Mutational analysis of a nanobody designed against a putative pterin-4-alpha-carbinolamine dehydratase

The target was a putative pterin-4-alpha-carbinolamine dehydratase from Flavobacteriaceae: MEKLTPSSIQERIQKLPGWTYNGNAIETQLKFKDFKEAFSVMTRIAFECEALNHHPDWKNVYNQLHIALNTHDVQGITDKDFALAHKIQDILSD

The starting nanobody, numbered sequentially along its chain, was: QWQLVESGGGLVQAGGSLRLSCTASGFPSRPYVFAWYRQTAGNEREWVAFIYSSGKIYYAKSVKGRFTISRDNAKNTVYLQMNSLKPEDTAVYYCATLRFYGGGFDFEIYWGQGTPVTVSS

Computed backbone of the complex, before any changes:
Amino acid sequence: MEKLTPSSIQERIQKLPGWTYNGNAIETQLKFKDFKEAFSVMTRIAFECEALNHHPDWKNVYNQLHIALNTHDVQGITDKDFALAHKIQDILSD
Amino acid sequence: QWQLVESGGGLVQAGGSLRLSCTASGFPSRPYVFAWYRQTAGNEREWVAFIYSSGKIYYAKSVKGRFTISRDNAKNTVYLQMNSLKPEDTAVYYCATLRFYGGGFDFEIYWGQGTPVTVSS
């Protein structure tokens, strides 16, 4: 799995509304109607994480969910990070 | 021991119906969520439907309007009623549930053995 260059990250993140690159991870902050909705989305994301064998660094507080993605093995951002981010966006648009 | 056991798969002609069931046993509490996934040869498992203890239900676009998920909490059983079946629905169908632990940061997914469904032309 190859580490993406900063310019590649910058180009690809433009296709992910609501996501930003902080120099270490690509990340998003999500707000839901209530905890039930946040938790149901987390559950659906968990199944995608297993399918990709790739897991986020995430934090849920009531109706808010912060998600940060990077690939620790290469200490950077890879195609897996963007693949999971796109799956998350698919879940959110349902 | 924590177990999910699927049944009801088989061979059916296009346009036909099948009802899958999945019974959870050995879990310390009623599962919060049941999911159905399916897998075709050479492909990743794909989600089909989710049902939560709250009553919330989600369907994949490819099955919406044809499949119905339901649960019987007294029996710890989830069902998938599959109508208007197409050859594209041919897959091994898996029942799943999920448990969060470690203060909510970690999770583990439990899968059944799978039940094969073949839809012929």

All structures and binding outcomes came from computational prediction, not laboratory measurement.

In round 1, the CDR2 mutation F50W scored below the starting design, which remained the incumbent. The binder's Phe50 had rested against target Arg44 and Phe47, but with tryptophan there the nanobody could not be placed reliably. The larger ring may have been hard to accommodate in this particular design.

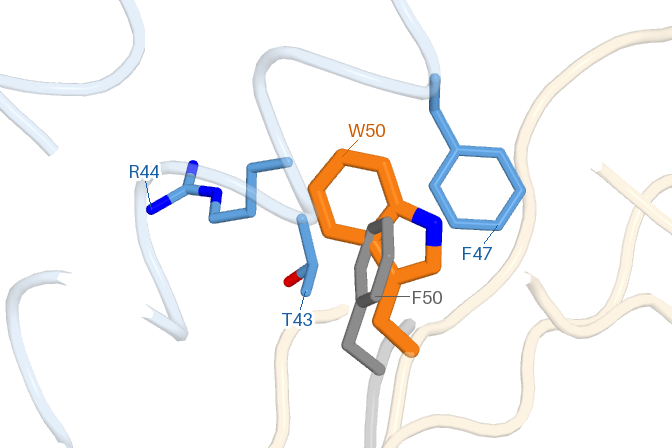
F50W beside target Thr43, Arg44 and Phe47, with the old side chain in gray, the new one in orange and target residues in blue. Each close-up shows one of several predicted models, with close polar atoms joined by dashes; only those that persist from model to model count as bonds in the text.

Round 2 combined L98Y, F107M and I109Q in CDR3 and scored below the incumbent. On the target, Thr43 and Phe47 had met the original leucine, Ala46, His55 and Trp58 the phenylalanine, and Phe47 and Glu50 the isoleucine. No dependable complex emerged. Adding polar groups around target Phe47 may have disturbed nonpolar packing, although no single mutation could be blamed.

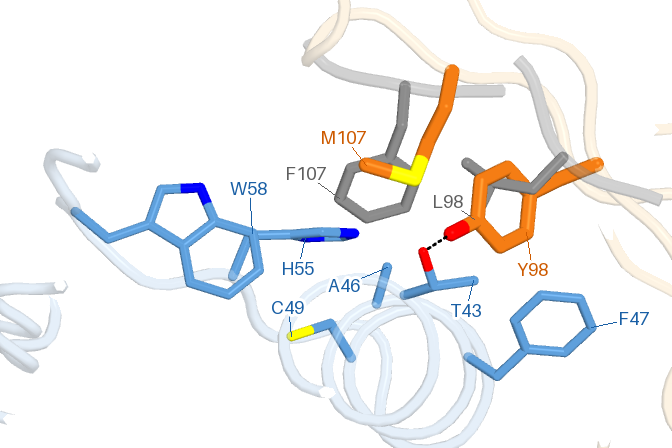
L98Y and F107M with target Thr43, Ala46, Phe47, His55 and Trp58.

The CDR2 pair F50E and Y58Q scored below the incumbent in round 3. Both original rings had lain against target Arg44, and binder Tyr58 had also hydrogen-bonded to target Ser40. The variant's position was uncertain. Glutamate can pair with arginine, but that possibility apparently did not make up for removing two aromatic side chains.

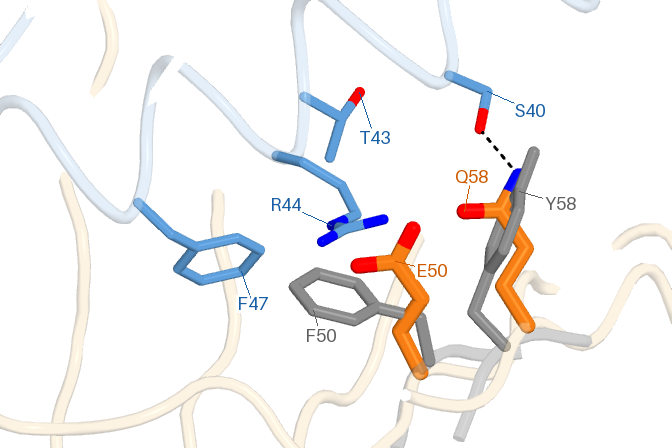
F50E and Y58Q near target Ser40, Thr43, Arg44 and Phe47.

Round 4 tested Y52F in CDR2, which scored far above the incumbent and replaced it. Binder Tyr52 had touched target Ser40 and Thr43 and hydrogen-bonded to the Ser40 backbone. Phenylalanine gave up that bond, kept both neighbors and added target Phe39. Since only a hydroxyl was removed, the site seemed to suit a wholly nonpolar ring, perhaps because the hydrogen bond had not repaid the cost of taking the hydroxyl out of water.

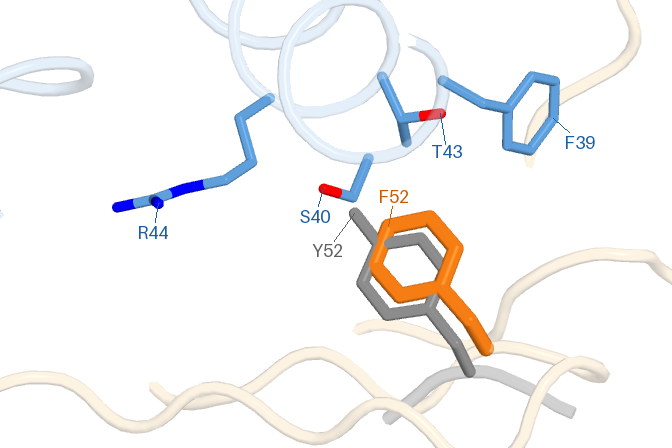
Y52F among target Phe39, Ser40, Thr43 and Arg44.

With F50D and Y58L in CDR2, round 5 scored far below the new incumbent. The mutations removed the ring lying on target Arg44 and Phe47 and the hydroxyl bonded to target Ser40, and the binding mode was left unresolved. As in round 3, an acid at binder position 50 together with a nonaromatic residue at 58 appeared to be a poor substitute for the two rings.

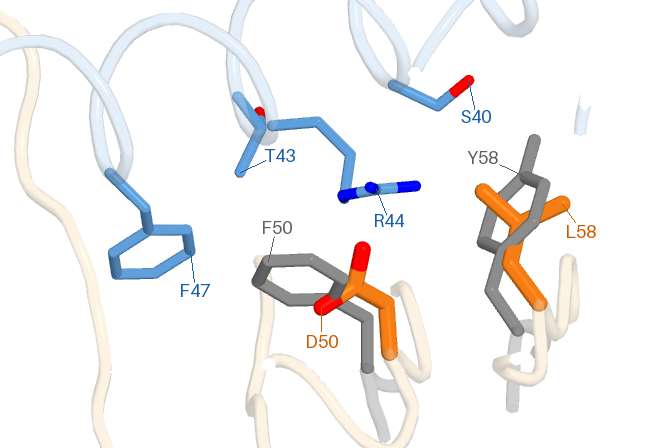
F50D and Y58L with target Ser40, Thr43, Arg44 and Phe47.

Round 6 introduced S54M and Y58F in CDR2 and F100L in CDR3, and scored below the incumbent. Binder Met54 touched target Lys36 just as serine had, while binder Phe58 lost the hydrogen bond to target Ser40 and leaned on Arg44 instead. Binder Phe100 had spanned target Phe39, Met42 and Trp58, of which leucine reached only Phe39. Binder Phe107 also parted from target Cys49. The reduced hydrophobic coverage, the missing bond or both could explain the decline.

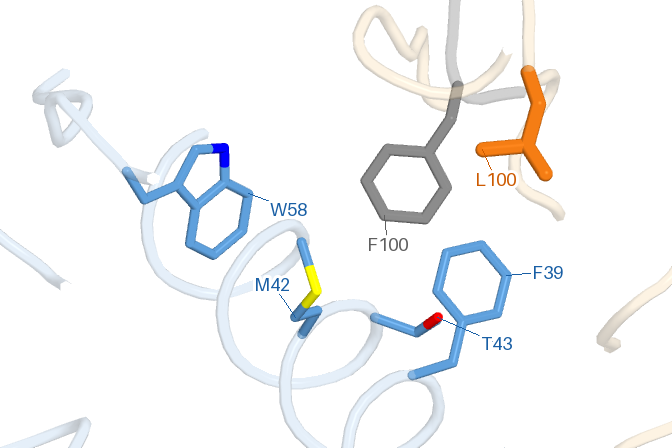
F100L beside target Phe39, Met42, Thr43 and Trp58.

In round 7, F50W in CDR2 and I109V in CDR3 together scored above the incumbent, and both were carried forward. Binder Trp50 kept target Arg44 and Phe47 and extended to Ile91, while valine preserved the isoleucine's contacts with target Phe47 and Glu50. Elsewhere in the binder, framework Tyr37 gained a hydrogen bond to target Glu48, Tyr32 reached target Thr43 and Val33 reached target Phe47. In exchange, binder Phe52 left target Ser40, and framework Trp111 lost target Phe47 and its bond to Glu50. Because F50W alone had scored lower in round 1, its effect probably depended on Y52F, I109V or both.

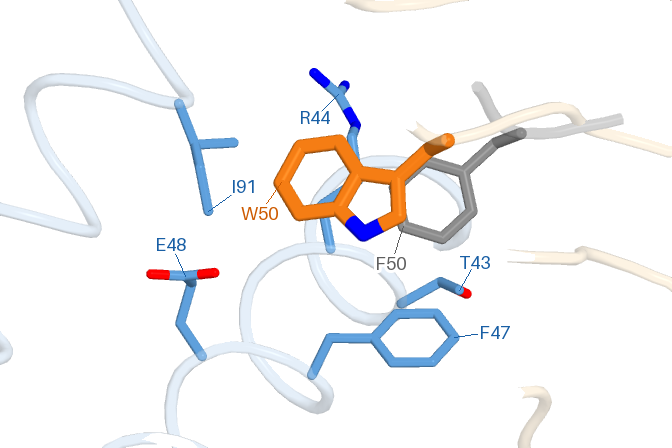
F50W with target Thr43, Arg44, Phe47, Glu48 and Ile91.

Round 8 joined the reversion W50F to the CDR3 mutations F100W and D106E, and the variant scored below the incumbent. Binder Trp100 added contact with target Ala46 and a hydrogen bond to Thr43, whereas neither acid at binder position 106 engaged the target consistently. Binder Phe50 no longer reached target Ile91, and framework Tyr37 lost target Ala51. These losses may have outweighed the new contacts.

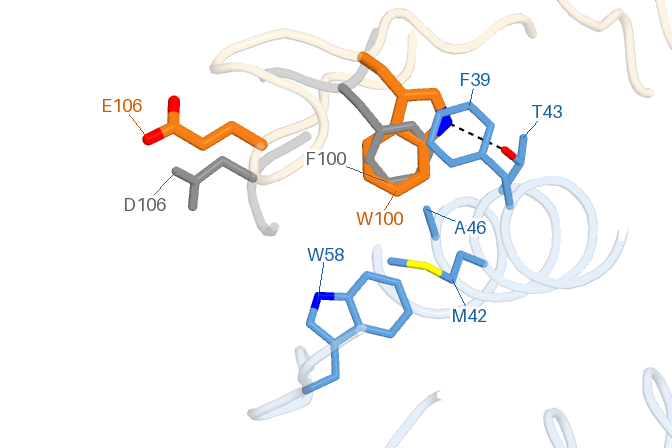
F100W and D106E with target Phe39, Met42, Thr43, Ala46 and Trp58.

The single CDR3 mutation T97I scored far below the incumbent in round 9. Both side chains only grazed target Phe47. Binder Tyr37 lost target Ala51 and binder Phe100 lost target Met42, while binder Phe52 regained target Ser40. Such modest shifts did not explain so large a drop, which may have reflected an indirect effect on the loop.

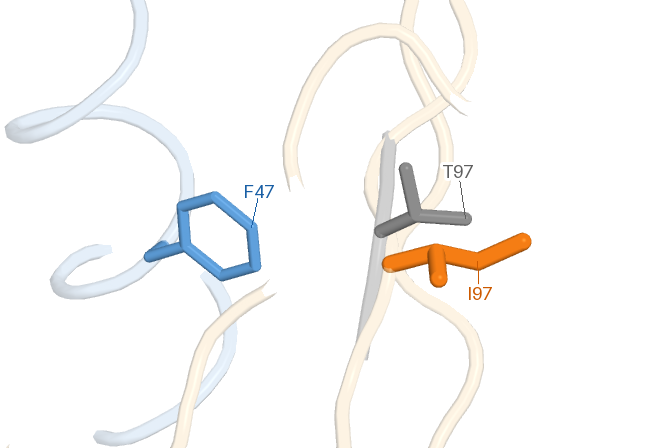
T97I near target Phe47.

Round 10, comprising W50F, F100W and the CDR3 mutation F105Q, scored below the incumbent. Binder Trp100 again bonded to target Thr43, and binder Phe50 again fell short of target Ile91. The backbone hydrogen bond from binder residue 105 to target Trp58 disappeared, and binder Leu98 traded target Thr43 for Ala46. The resemblance to round 8 cast suspicion on the two shared mutations without separating them.

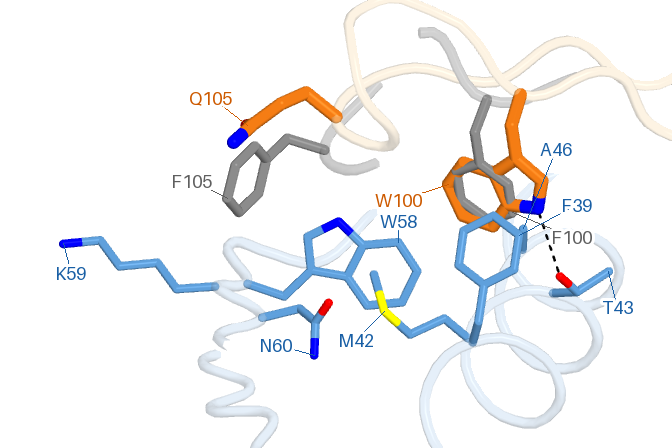
F100W and F105Q with target residues including Phe39, Thr43, Trp58, Lys59 and Asn60.

In round 11, V33F in CDR1 scored far below the incumbent. The small valine had fitted against target Thr43 and Phe47, and the variant had no trustworthy placement. A phenyl ring was probably too bulky for this closely packed spot.

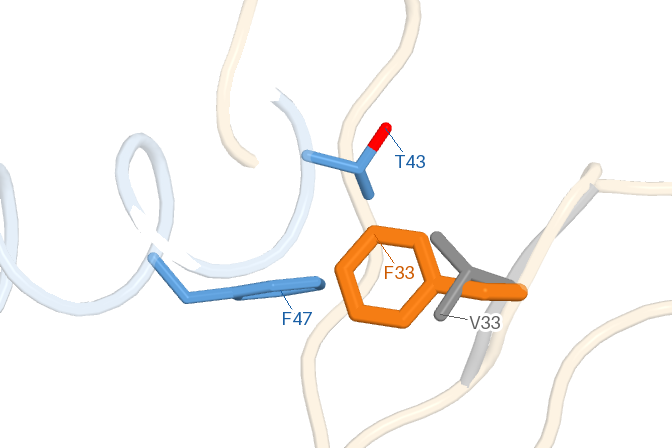
V33F laid onto the earlier design's pose, beside target Thr43 and Phe47.

L98W in CDR3, tested in round 12, scored far below the incumbent. Binder Leu98 had also sat against target Thr43 and Phe47, and again the prediction did not settle on a complex. Together with the tyrosine in round 2, this suggested little room for an aromatic ring at this position.

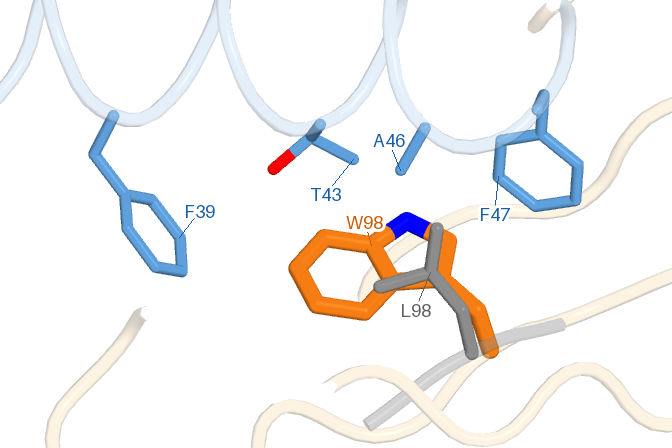
L98W among target Phe39, Thr43, Ala46 and Phe47.

Round 13 paired T97D with F107R in CDR3 and scored far below the incumbent. Binder Phe107 had covered target Ala46, Glu50, His55 and Trp58, while binder Thr97 lay at the fringe of target Phe47. The new contacts could not be assigned reliably. Arginine might have paired with target Glu50, but a charge on this partly nonpolar patch, or another at the base of the loop, was plausibly too costly.

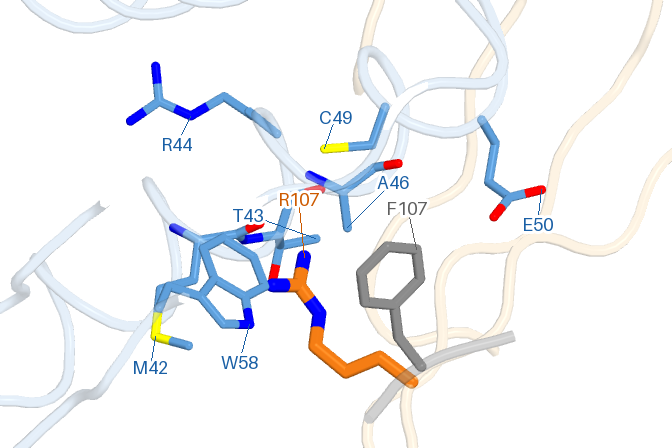
F107R laid onto the earlier design's pose, with target residues including Ala46, Cys49, Glu50 and Trp58.

In round 14, V33M in CDR1 with L98V and F105S in CDR3 scored below the incumbent. Binder Met33 and Val98 both retained target Thr43 and Phe47, and binder Ser105 kept the backbone bond to target Trp58, which needs no particular side chain. New contacts included a backbone bond from binder Gly104 to the same tryptophan. However, binder Tyr32 lost target Thr43, and framework Tyr37 lost both its packing and its hydrogen bond with target Glu48, a possible cost of reshaping the center of the interface.

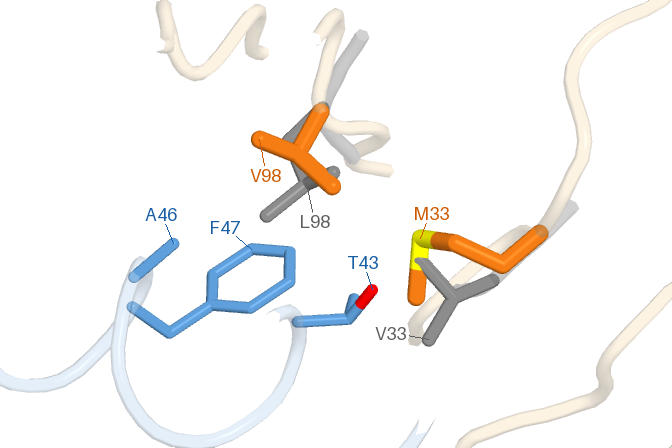
L98V and V33M beside target Thr43, Ala46 and Phe47.

Round 15 brought P31R in CDR1 and F100W in CDR3, and the pair scored above the incumbent and was retained. Binder residue 31 had no persistent target contact before or after. Tryptophan kept target Phe39, Met42, Thr43 and Trp58, added Ala46 and hydrogen-bonded to Thr43, as an indole NH can and a phenyl ring cannot. Binder Trp50 also gained target Glu48, and binder Leu98 gained target Ala46. F100W was the more visible contributor, although it was not isolated, and the result pointed toward W50F as the liability in rounds 8 and 10.

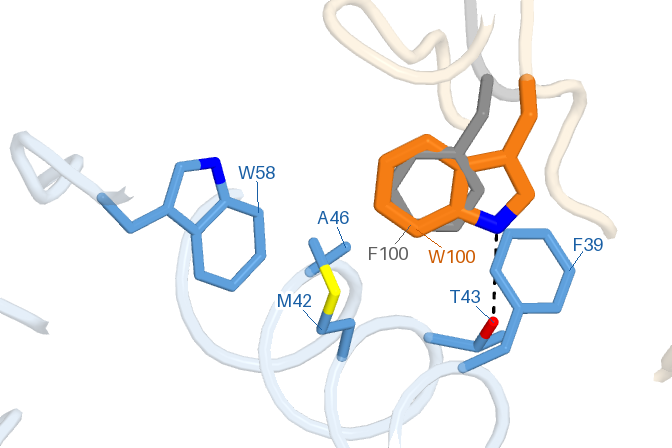
F100W among target Phe39, Met42, Thr43, Ala46 and Trp58.

F34Y in CDR1, with R99T and F107Y in CDR3, scored above the incumbent in round 16, and all three were carried forward. Binder positions 34 and 99 made no lasting target contact in either form. Binder Tyr107 stayed on target Ala46 and Glu50, relinquished Trp58 and formed a hydrogen bond to Glu50. A hydroxyl meeting a carboxylate offered a plausible explanation, though indirect effects of the other two mutations remained possible.

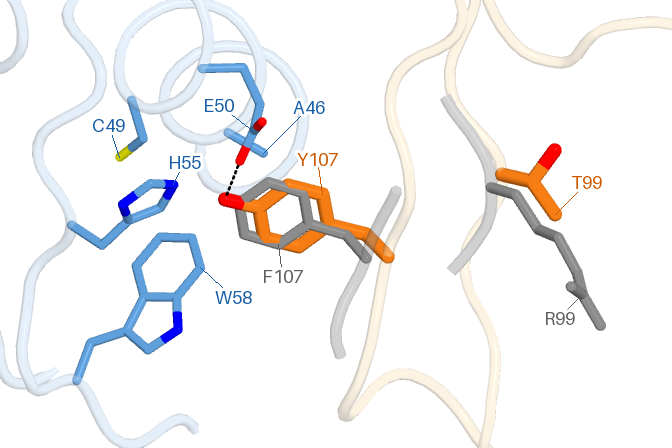
F107Y and R99T with target Ala46, Cys49, Glu50, His55 and Trp58.

Round 17 placed one mutation in each CDR, A35R, Y58N and T97V, and scored far below the incumbent. Binder Ala35 had abutted target Phe47, which binder Thr97 only brushed. Binder Tyr58 had lain against target Arg44 and Asp94, hydrogen-bonding to the arginine. No credible arrangement was predicted for the variant. Crowding a long, charged side chain against target Phe47 was a likely problem, but either of the other mutations could have contributed.

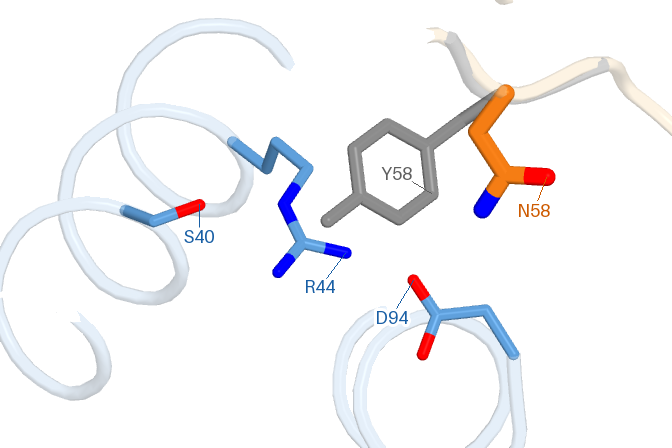
Y58N laid onto the earlier design's pose, near target Ser40, Arg44 and Asp94.

In round 18, L98I in CDR3 scored about level with the incumbent and was not adopted. Isoleucine maintained contact with target Thr43 and Phe47 but not Ala46. An aliphatic side chain of the same size thus seemed adequate despite its different branching.

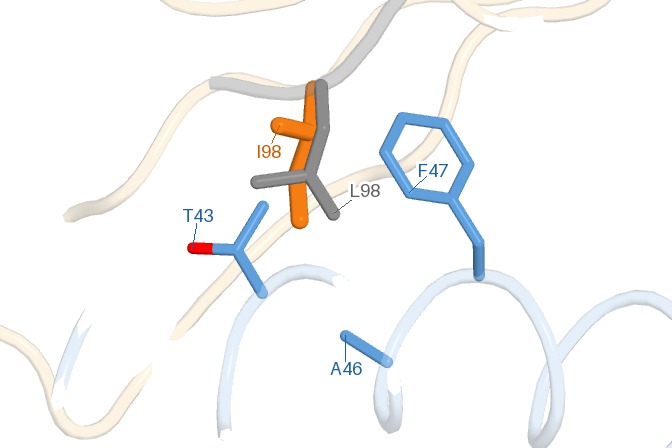
L98I beside target Thr43, Ala46 and Phe47.

Round 19 made two reversions, W50F and Y107F, which together scored far below the incumbent. Binder Phe50 lost target Glu48 and Ile91, and binder Phe107 recovered target His55 and Trp58 but forfeited the hydrogen bond to Glu50. Binder Tyr58 also lost its bond to target Arg44 and its contact with Asp94, and framework Tyr37 left target Ala51. The added ring packing apparently could not replace the tryptophan's reach and the polar bonds, although the share of each reversion was unknown.

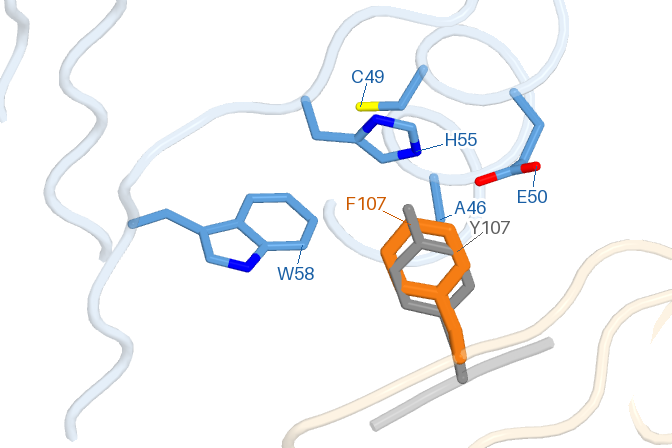
Y107F with target Ala46, Cys49, Glu50, His55 and Trp58.

The best design overall was the incumbent from round 16, carrying P31R, F34Y, F50W, Y52F, R99T, F100W, F107Y and I109V. It scored far above the starting design, and its interface was predicted with confidence.

Its sequence was: QWQLVESGGGLVQAGGSLRLSCTASGFPSRRYVYAWYRQTAGNEREWVAWIFSSGKIYYAKSVKGRFTISRDNAKNTVYLQMNSLKPEDTAVYYCATLTWYGGGFDYEVYWGQGTPVTVSS

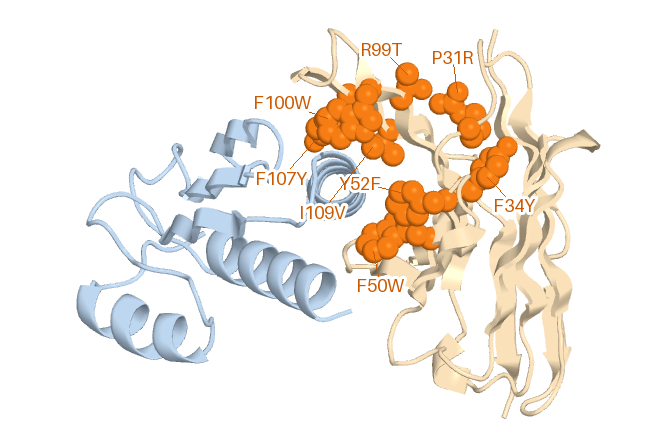
The whole final complex, with the target in pale blue, the binder in pale orange and side chains that differ from the start as orange spheres.

Taken together, the predictions favored a binder that surrounded the target's helical Phe47 with small or medium aliphatic side chains, here Val33, Ala35, Ala96, Leu98 and Val109, with isoleucine about as suitable at 98. Around that center they favored aromatic residues. Binder Phe52, a ring without a hydroxyl next to target Thr43, was the only improvement traced to a single mutation. In designs already carrying Phe52 and Val109, the higher-scoring combinations had binder Trp50 reaching from target Arg44 and Phe47 to Ile91, and binder Trp100 covering target Phe39, Met42 and Trp58 while bonding to Thr43. Tyrosines appeared to suit the charged neighbors, with binder Tyr37, Tyr58 and Tyr107 hydrogen-bonding to target Glu48, Arg44 and Glu50, respectively.

The predictions disfavored large rings at binder positions 33 and 98, and isoleucine in place of Thr97 despite its marginal contact. On the weaker evidence of combined mutations, they also argued against charged side chains at binder positions 35, 50, 97 and 107, against replacing Tyr58, and against shrinking residue 100.